Designing a minibinder against a DUF5615 domain protein

The target is a DUF5615 domain-containing protein from unclassified Betaproteobacteria.

Target sequence: MLLLIDENVPDSVAKFFAARGHEVRFVRDLFPGGTPDPVIATWGNRVSAIVVTWDHDFEHLISRVPKGSKSAFHRLGRISFRCREPRGLELAQRWIASIEFHYEQALSRDDIRMIIQIQENGFKAW

Starting design: SLEEIINEALRYLVDALDRYLEILDEFYDSGDYDEVKDELEEGEDILVDLIDALIEAKIKLKEQ

The starting binder has 64 residues and presents two helices to the target. On the first, Leu10, Val14, Leu17, Asp18 and Leu21 lie along the target's Pro32, Thr35, Pro36, Pro38, Val39 and Thr42. On the second, Val48, Ile51, Asp52, Ile55 and Ile59 cover the target's Arg46, Trp43, Phe31, Leu30 and Arg25. Salt bridges join binder Asp45 and Asp49 to target Arg46, and binder Glu63 to target Arg25, while the loop between the helices reaches target Lys67.

Every structure and binding outcome here is a computed prediction, with no measurement behind it. Each round mutates the current lead, the best design so far, and is judged against it.

Round 1. If the binder undergoes Leu10Trp, its complex with the target is predicted to form far less readily. Leucine rests against target Pro32, whereas the tryptophan variant has no reliable docked position. The large indole may not fit beside that loop. The starting design remains the current lead.

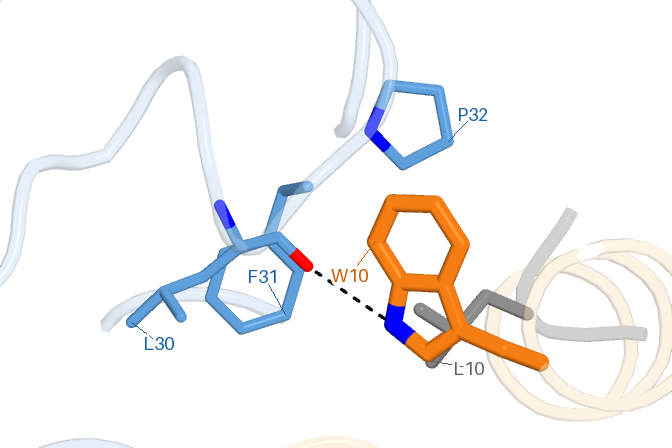
Leu10Trp near target Leu30, Phe31 and Pro32, with the old side chain gray, the new one orange and target residues blue. Only one of the repeated predictions is pictured each time, with dashes for its possible hydrogen bonds; the discussion ignores those that don't recur across predictions.

Round 2. One would expect the Leu10Phe/Val48Gln/Ile55Leu/Ile59Asp variant to bind much more weakly than the current lead. The original side chains lie against target Pro32, Arg46, the Leu30/Phe31/Trp43 patch and Arg25, and the variant cannot be placed with confidence. Making positions 48 and 59 polar could spoil this packing, as could reshaping 10 and 55. The mutations are dropped.

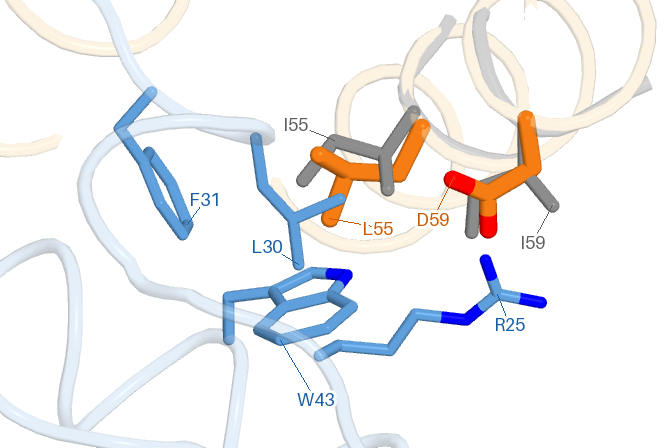
Ile55Leu and Ile59Asp, overlaid on the earlier pose, with target Arg25, Leu30, Phe31 and Trp43.

Round 3. The binder is changed by Asp18Tyr, and what follows in the model is enhanced binding. Aspartate touches target Pro36 and Val39; tyrosine keeps both and reaches Pro38. An aromatic ring probably suits this nonpolar, proline-rich surface better than a carboxylate, which prefers water. The gain comes even though binder Leu21 leaves target Val39 and binder Glu63 loses its salt bridge. This becomes the current lead.

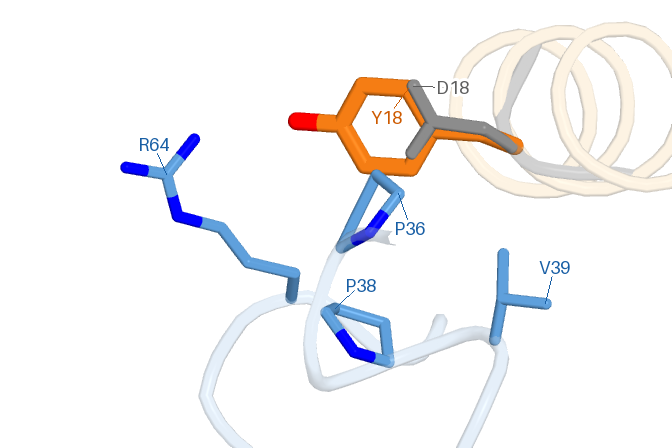
Asp18Tyr with target Pro36, Pro38, Val39 and Arg64.

Round 4. In the Leu10Ile/Tyr28Ala/Val48Leu/Asp49Ser variant, predicted binding is weaker than in the current lead. Ile10 and Ala28 retain their contacts with target Pro32 and Lys67, and Leu48 spreads onto target Thr42 and Trp43. However, Ser49 offers target Arg46 only a hydrogen bond in place of a salt bridge, and binder Asp52 stops packing against target Trp43. Either loss might outweigh the added contact. The current lead stays.

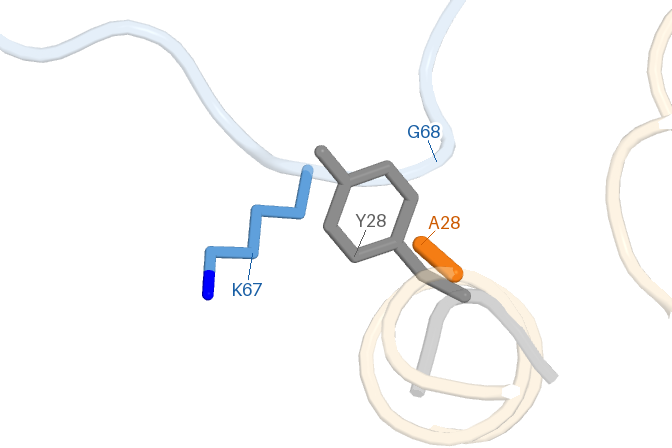
Tyr28Ala with target Lys67 and Gly68.

Round 5. Ile5Asp/Asn7Glu/Glu56Lys seems, by prediction, to help binding. Positions 5 and 56 make no lasting contact before or after, and position 7 only grazes target Pro32. Elsewhere, binder Glu41 meets target Lys70 and binder Glu63 regains its salt bridge to target Arg25. Contacts at the mutated sites do not explain the gain, so the effect may be indirect. All three mutations are carried forward.

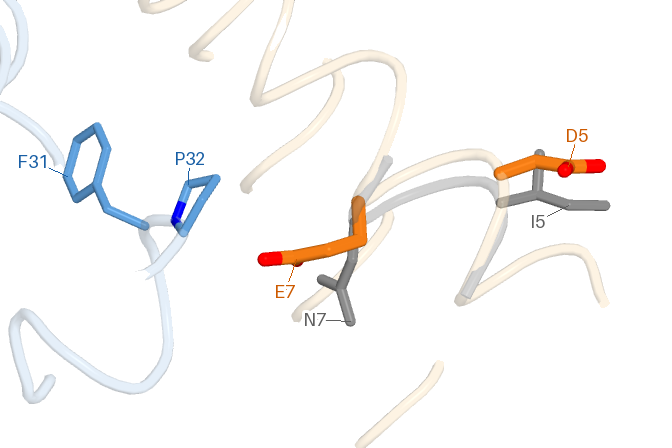
Asn7Glu and Ile5Asp with target Phe31 and Pro32.

Round 6. Consider Glu63Ser, which leaves predicted binding about the same. Serine gives up the salt bridge to target Arg25 and finds no other partner. An ion pair at the end of a helix is probably well exposed to water, and so worth little. The current lead keeps Glu63.

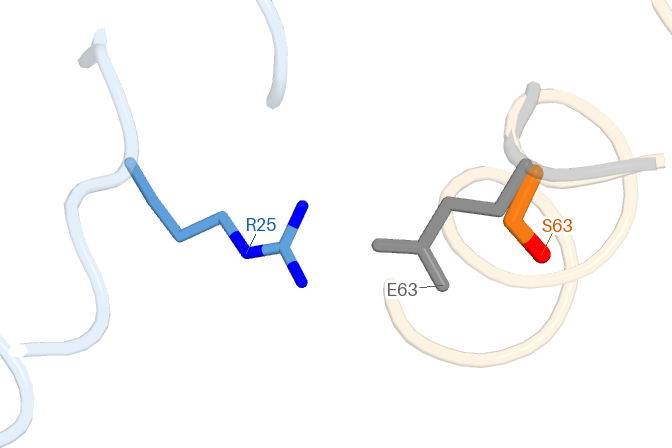
Glu63Ser with target Arg25.

Round 7. With Glu35Ser/Leu50Ala/Ile51Val, the complex is expected to form much less readily. No dependable pose emerges, although Glu35 and Leu50 have no steady target contact in the current lead and Ile51 only brushes target Phe31 and Trp43. Smaller side chains may weaken the binder's own helical packing, but the contacts cannot settle this. The variant is set aside.

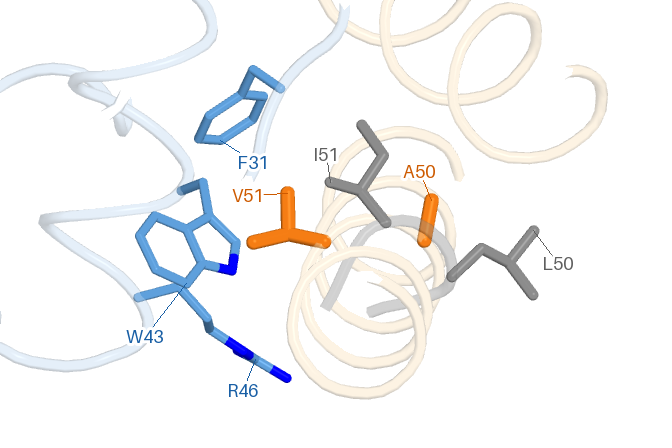
Ile51Val and Leu50Ala, overlaid on the earlier pose, with target Phe31, Trp43 and Arg46.

Round 8. One would expect Asp15Ala/Tyr28Lys/Glu41Lys/Glu44Val to bind more tightly than the current lead. Position 28 lets go of target Lys67 and Gly68, and positions 41, 44 and 45 all release target Lys70. Val44 still skims target Thr42, and position 15 remains out of contact. These losses do not explain the improvement, but they suggest that the target's Lys67 to Lys70 stretch is dispensable. The variant becomes the current lead.

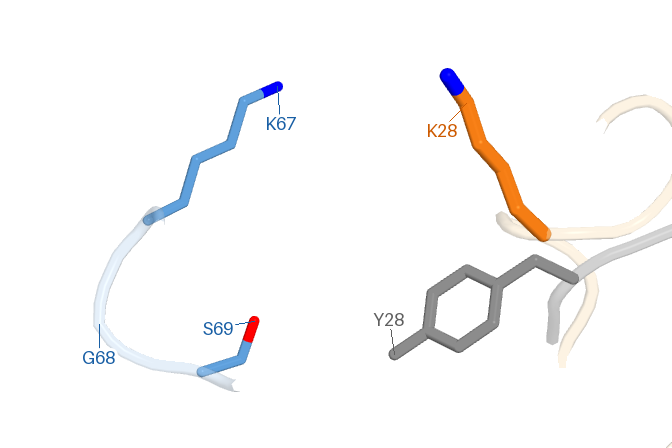
Tyr28Lys with target Lys67, Gly68 and Ser69.

Round 9. The binder receives Ile51Ala, and the computed result is impaired binding. Isoleucine lightly touches target Phe31 and Trp43, while alanine reaches neither, and binder Leu17 also loses target Thr42. The bulk at 51 may support neighboring side chains more than its faint contacts imply. Ile51 stays.

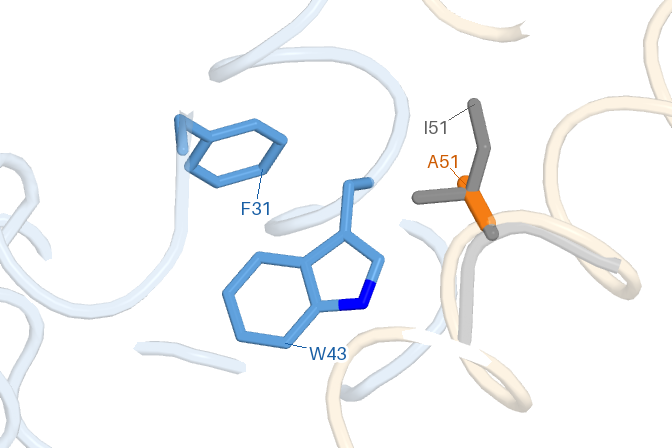
Ile51Ala with target Phe31 and Trp43.

Round 10. In the Leu17Tyr/Tyr18Glu/Val48Ala/Ile59Met variant, modelled binding is far weaker than in the current lead. The original residues cover target Pro36, Pro38, Val39, Thr42, Arg46, Arg25 and Leu30, and the variant has no convincing pose. Returning an acid to position 18 plausibly contributes, but so might crowding at 17 or a gap at 48. None of these mutations is kept.

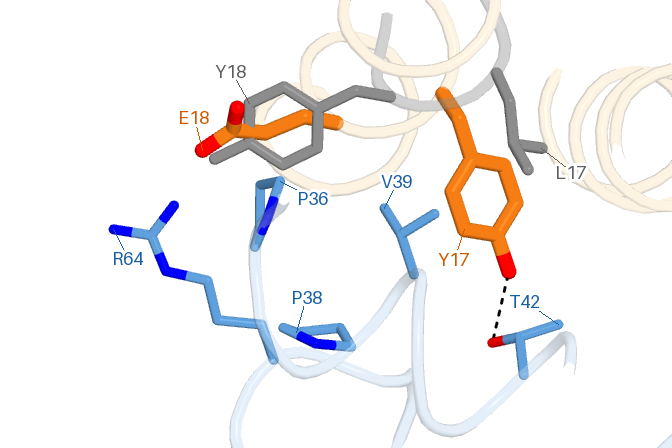
Tyr18Glu and Leu17Tyr with target Pro36, Pro38, Val39, Thr42 and Arg64.

Round 11. Glu7Met/Leu17Phe/Tyr18Phe/Asp49Lys appears to hurt predicted binding severely. Met7, Phe17 and Phe18 touch the same target residues as their predecessors. Lys49, however, replaces the salt bridge to target Arg46 with a positive charge close beside it. Repulsion is the likeliest cause, though it is not tested alone. The current lead is unchanged.

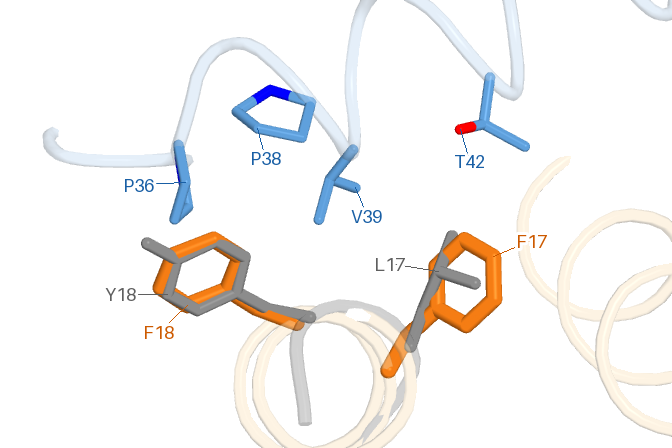
Tyr18Phe and Leu17Phe with target Pro36, Pro38, Val39 and Thr42.

Round 12. Take Glu7Arg/Val48Ile/Asp52Glu/Ile59Val, which is predicted to hurt binding greatly. Ile48 adds contact with target Trp43, but the longer Glu52 loses aspartate's hydrogen bond to that residue and scarcely touches it. Arg7 loosens from target Pro32, and Val59 from target Arg25 and Leu30. Side-chain length may matter at 52 even with the charge preserved, although the blame could be shared. The current lead stays.

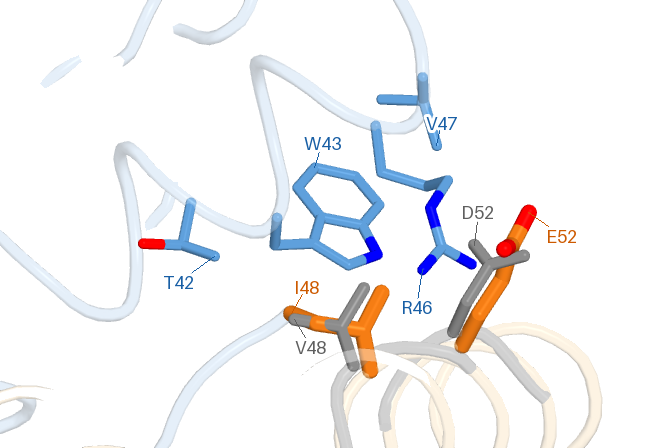
Val48Ile and Asp52Glu with target Thr42, Trp43, Arg46 and Val47.

Round 13. If the binder undergoes Leu17Pro/Asp49Glu/Ile55Phe, the modelled complex forms far less readily. Its placement is too uncertain to give new contacts. Proline tends to break a helix, here where Leu17 meets target Val39 and Thr42. Phenylalanine could also crowd target Leu30, Phe31 and Trp43, and glutamate could misalign the salt bridge to target Arg46. The mutations are discarded.

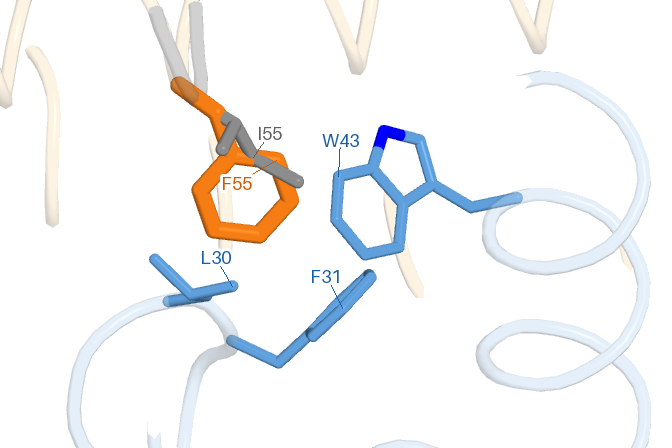
Ile55Phe, overlaid on the earlier pose, with target Leu30, Phe31 and Trp43.

Round 14. One would expect the Leu10Lys variant to bind more weakly than the current lead. Lysine trades packing on target Pro32 for a hydrogen bond to the backbone of target Leu30. Binder Glu7, Leu17 and Tyr18 also lose target Pro32, Thr42 and Pro38, respectively. Together with round 1, this suggests that a medium-sized nonpolar residue at 10 helps seat the first helix. Leu10 is retained.

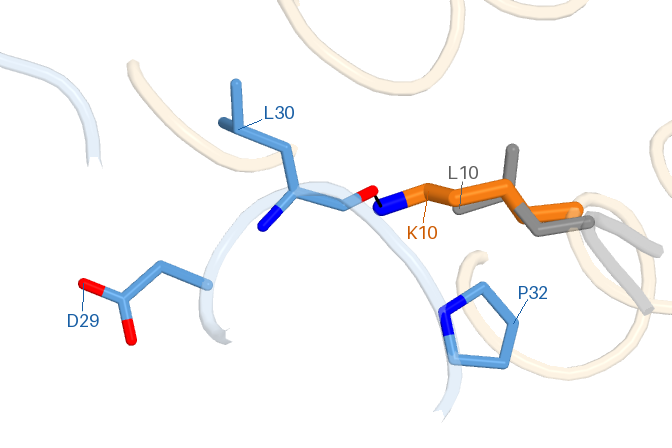
Leu10Lys with target Asp29, Leu30 and Pro32.

Round 15. The binder is changed by Leu13Ala/Val14Ile/Tyr18Asp/Lys37Ile, and predicted binding declines. Ile14 adds target Pro32 to its contacts with Thr35 and Val39, while positions 13 and 37 stay clear of the target. Asp18 gives up target Pro38, reversing round 3, which makes it a reasonable suspect among the four. The current lead stands.

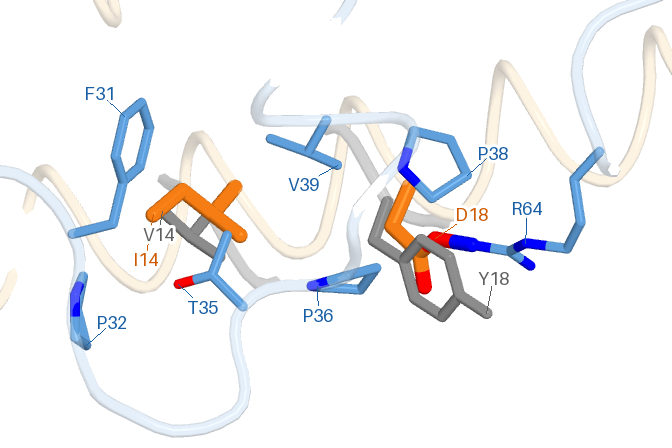
Val14Ile and Tyr18Asp with target Phe31, Pro32, Thr35, Pro36, Pro38, Val39 and Arg64.

Round 16. In the Asp52Lys variant, computed binding is far weaker than in the current lead. Aspartate both packs against target Trp43 and hydrogen-bonds to it, whereas the lysine variant finds no trustworthy pose. Lysine's charged amine cannot accept a hydrogen bond from the indole and may be repelled by nearby target Arg46. This single mutation marks 52 as a sensitive position, and Asp52 stays.

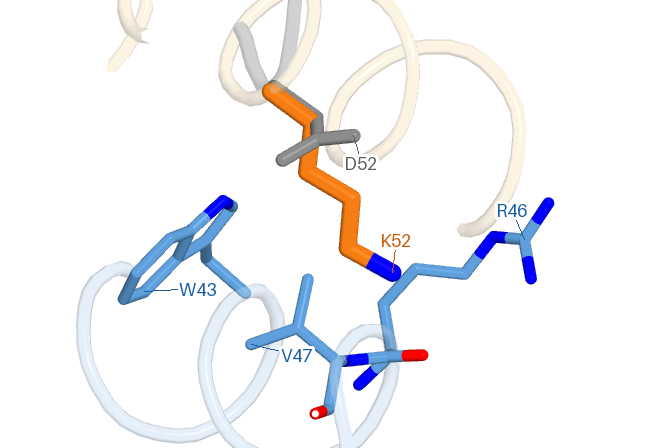
Asp52Lys, overlaid on the earlier pose, with target Trp43, Arg46 and Val47.

Round 17. Leu13Ala/Ile23Ala/Leu24His/Glu42Ser seems to hurt binding in the model. None of the original residues holds the target. His24 newly touches target Val65 and Pro66 and hydrogen-bonds to the Lys67 backbone, but binder Glu7 and Tyr18 lose target Pro32 and Pro38. Removing nonpolar bulk from the first helix may shift how it sits. The variant is not adopted.

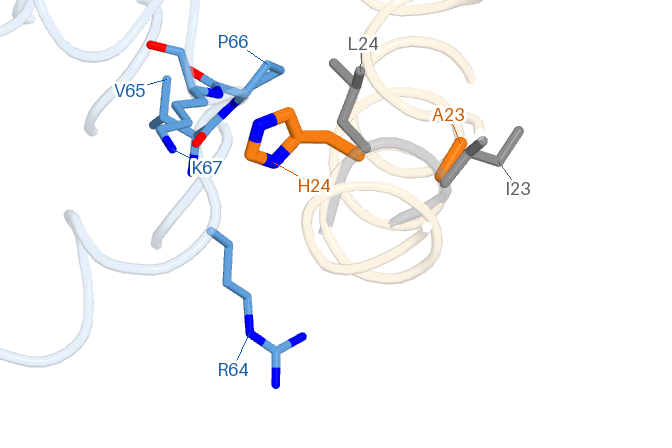
Leu24His and Ile23Ala, with the old binder overlaid on the new pose, near target Arg64, Val65, Pro66 and Lys67.

Round 18. Consider Lys56Arg, which makes essentially no difference to predicted binding. Both side chains are positive and neither has a steady target contact, so the interface probably feels little change. The current lead keeps Lys56.

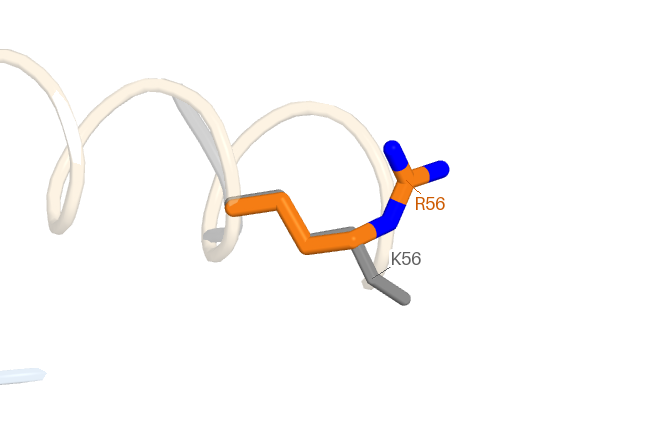
Lys56Arg, with no target residue close enough to be drawn.

The best design overall comes from round 8 and carries Ile5Asp/Asn7Glu/Asp15Ala/Asp18Tyr/Tyr28Lys/Glu41Lys/Glu44Val/Glu56Lys. It is predicted to bind far better than the starting design, with a confidently modelled interface.

Final design: SLEEDIEEALRYLVAALYRYLEILDEFKDSGDYDEVKDELKEGVDILVDLIDALIKAKIKLKEQ

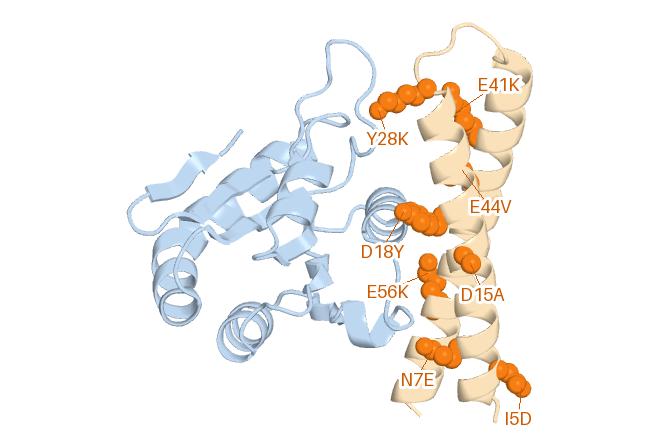
The final complex, with the target pale blue, the binder pale orange and side chains that differ from the start as orange spheres.

The predictions favor a binder that covers the target's nonpolar surface closely. On the first helix, that means leucine at 10 against target Pro32, aliphatic residues at 14, 17 and 21 around target Val39, and tyrosine at 18 across target Pro36, Pro38 and Val39. On the second, they favor isoleucine at 51 and short acids at 49 and 52, facing target Arg46 and Trp43. Val48, Ile55 and Ile59 complete the packing from target Arg46 to Leu30, though they are only ever mutated alongside other residues. The salt bridge to target Arg25 and contacts with target Lys67 to Lys70 appear optional.

The predictions argue against tryptophan or lysine at binder position 10, an acid at 18, alanine at 51, lysine at 52 and, less certainly, lysine at 49 or glutamate at 52. They also suggest caution in trimming nonpolar residues that may hold the binder's own helices in place.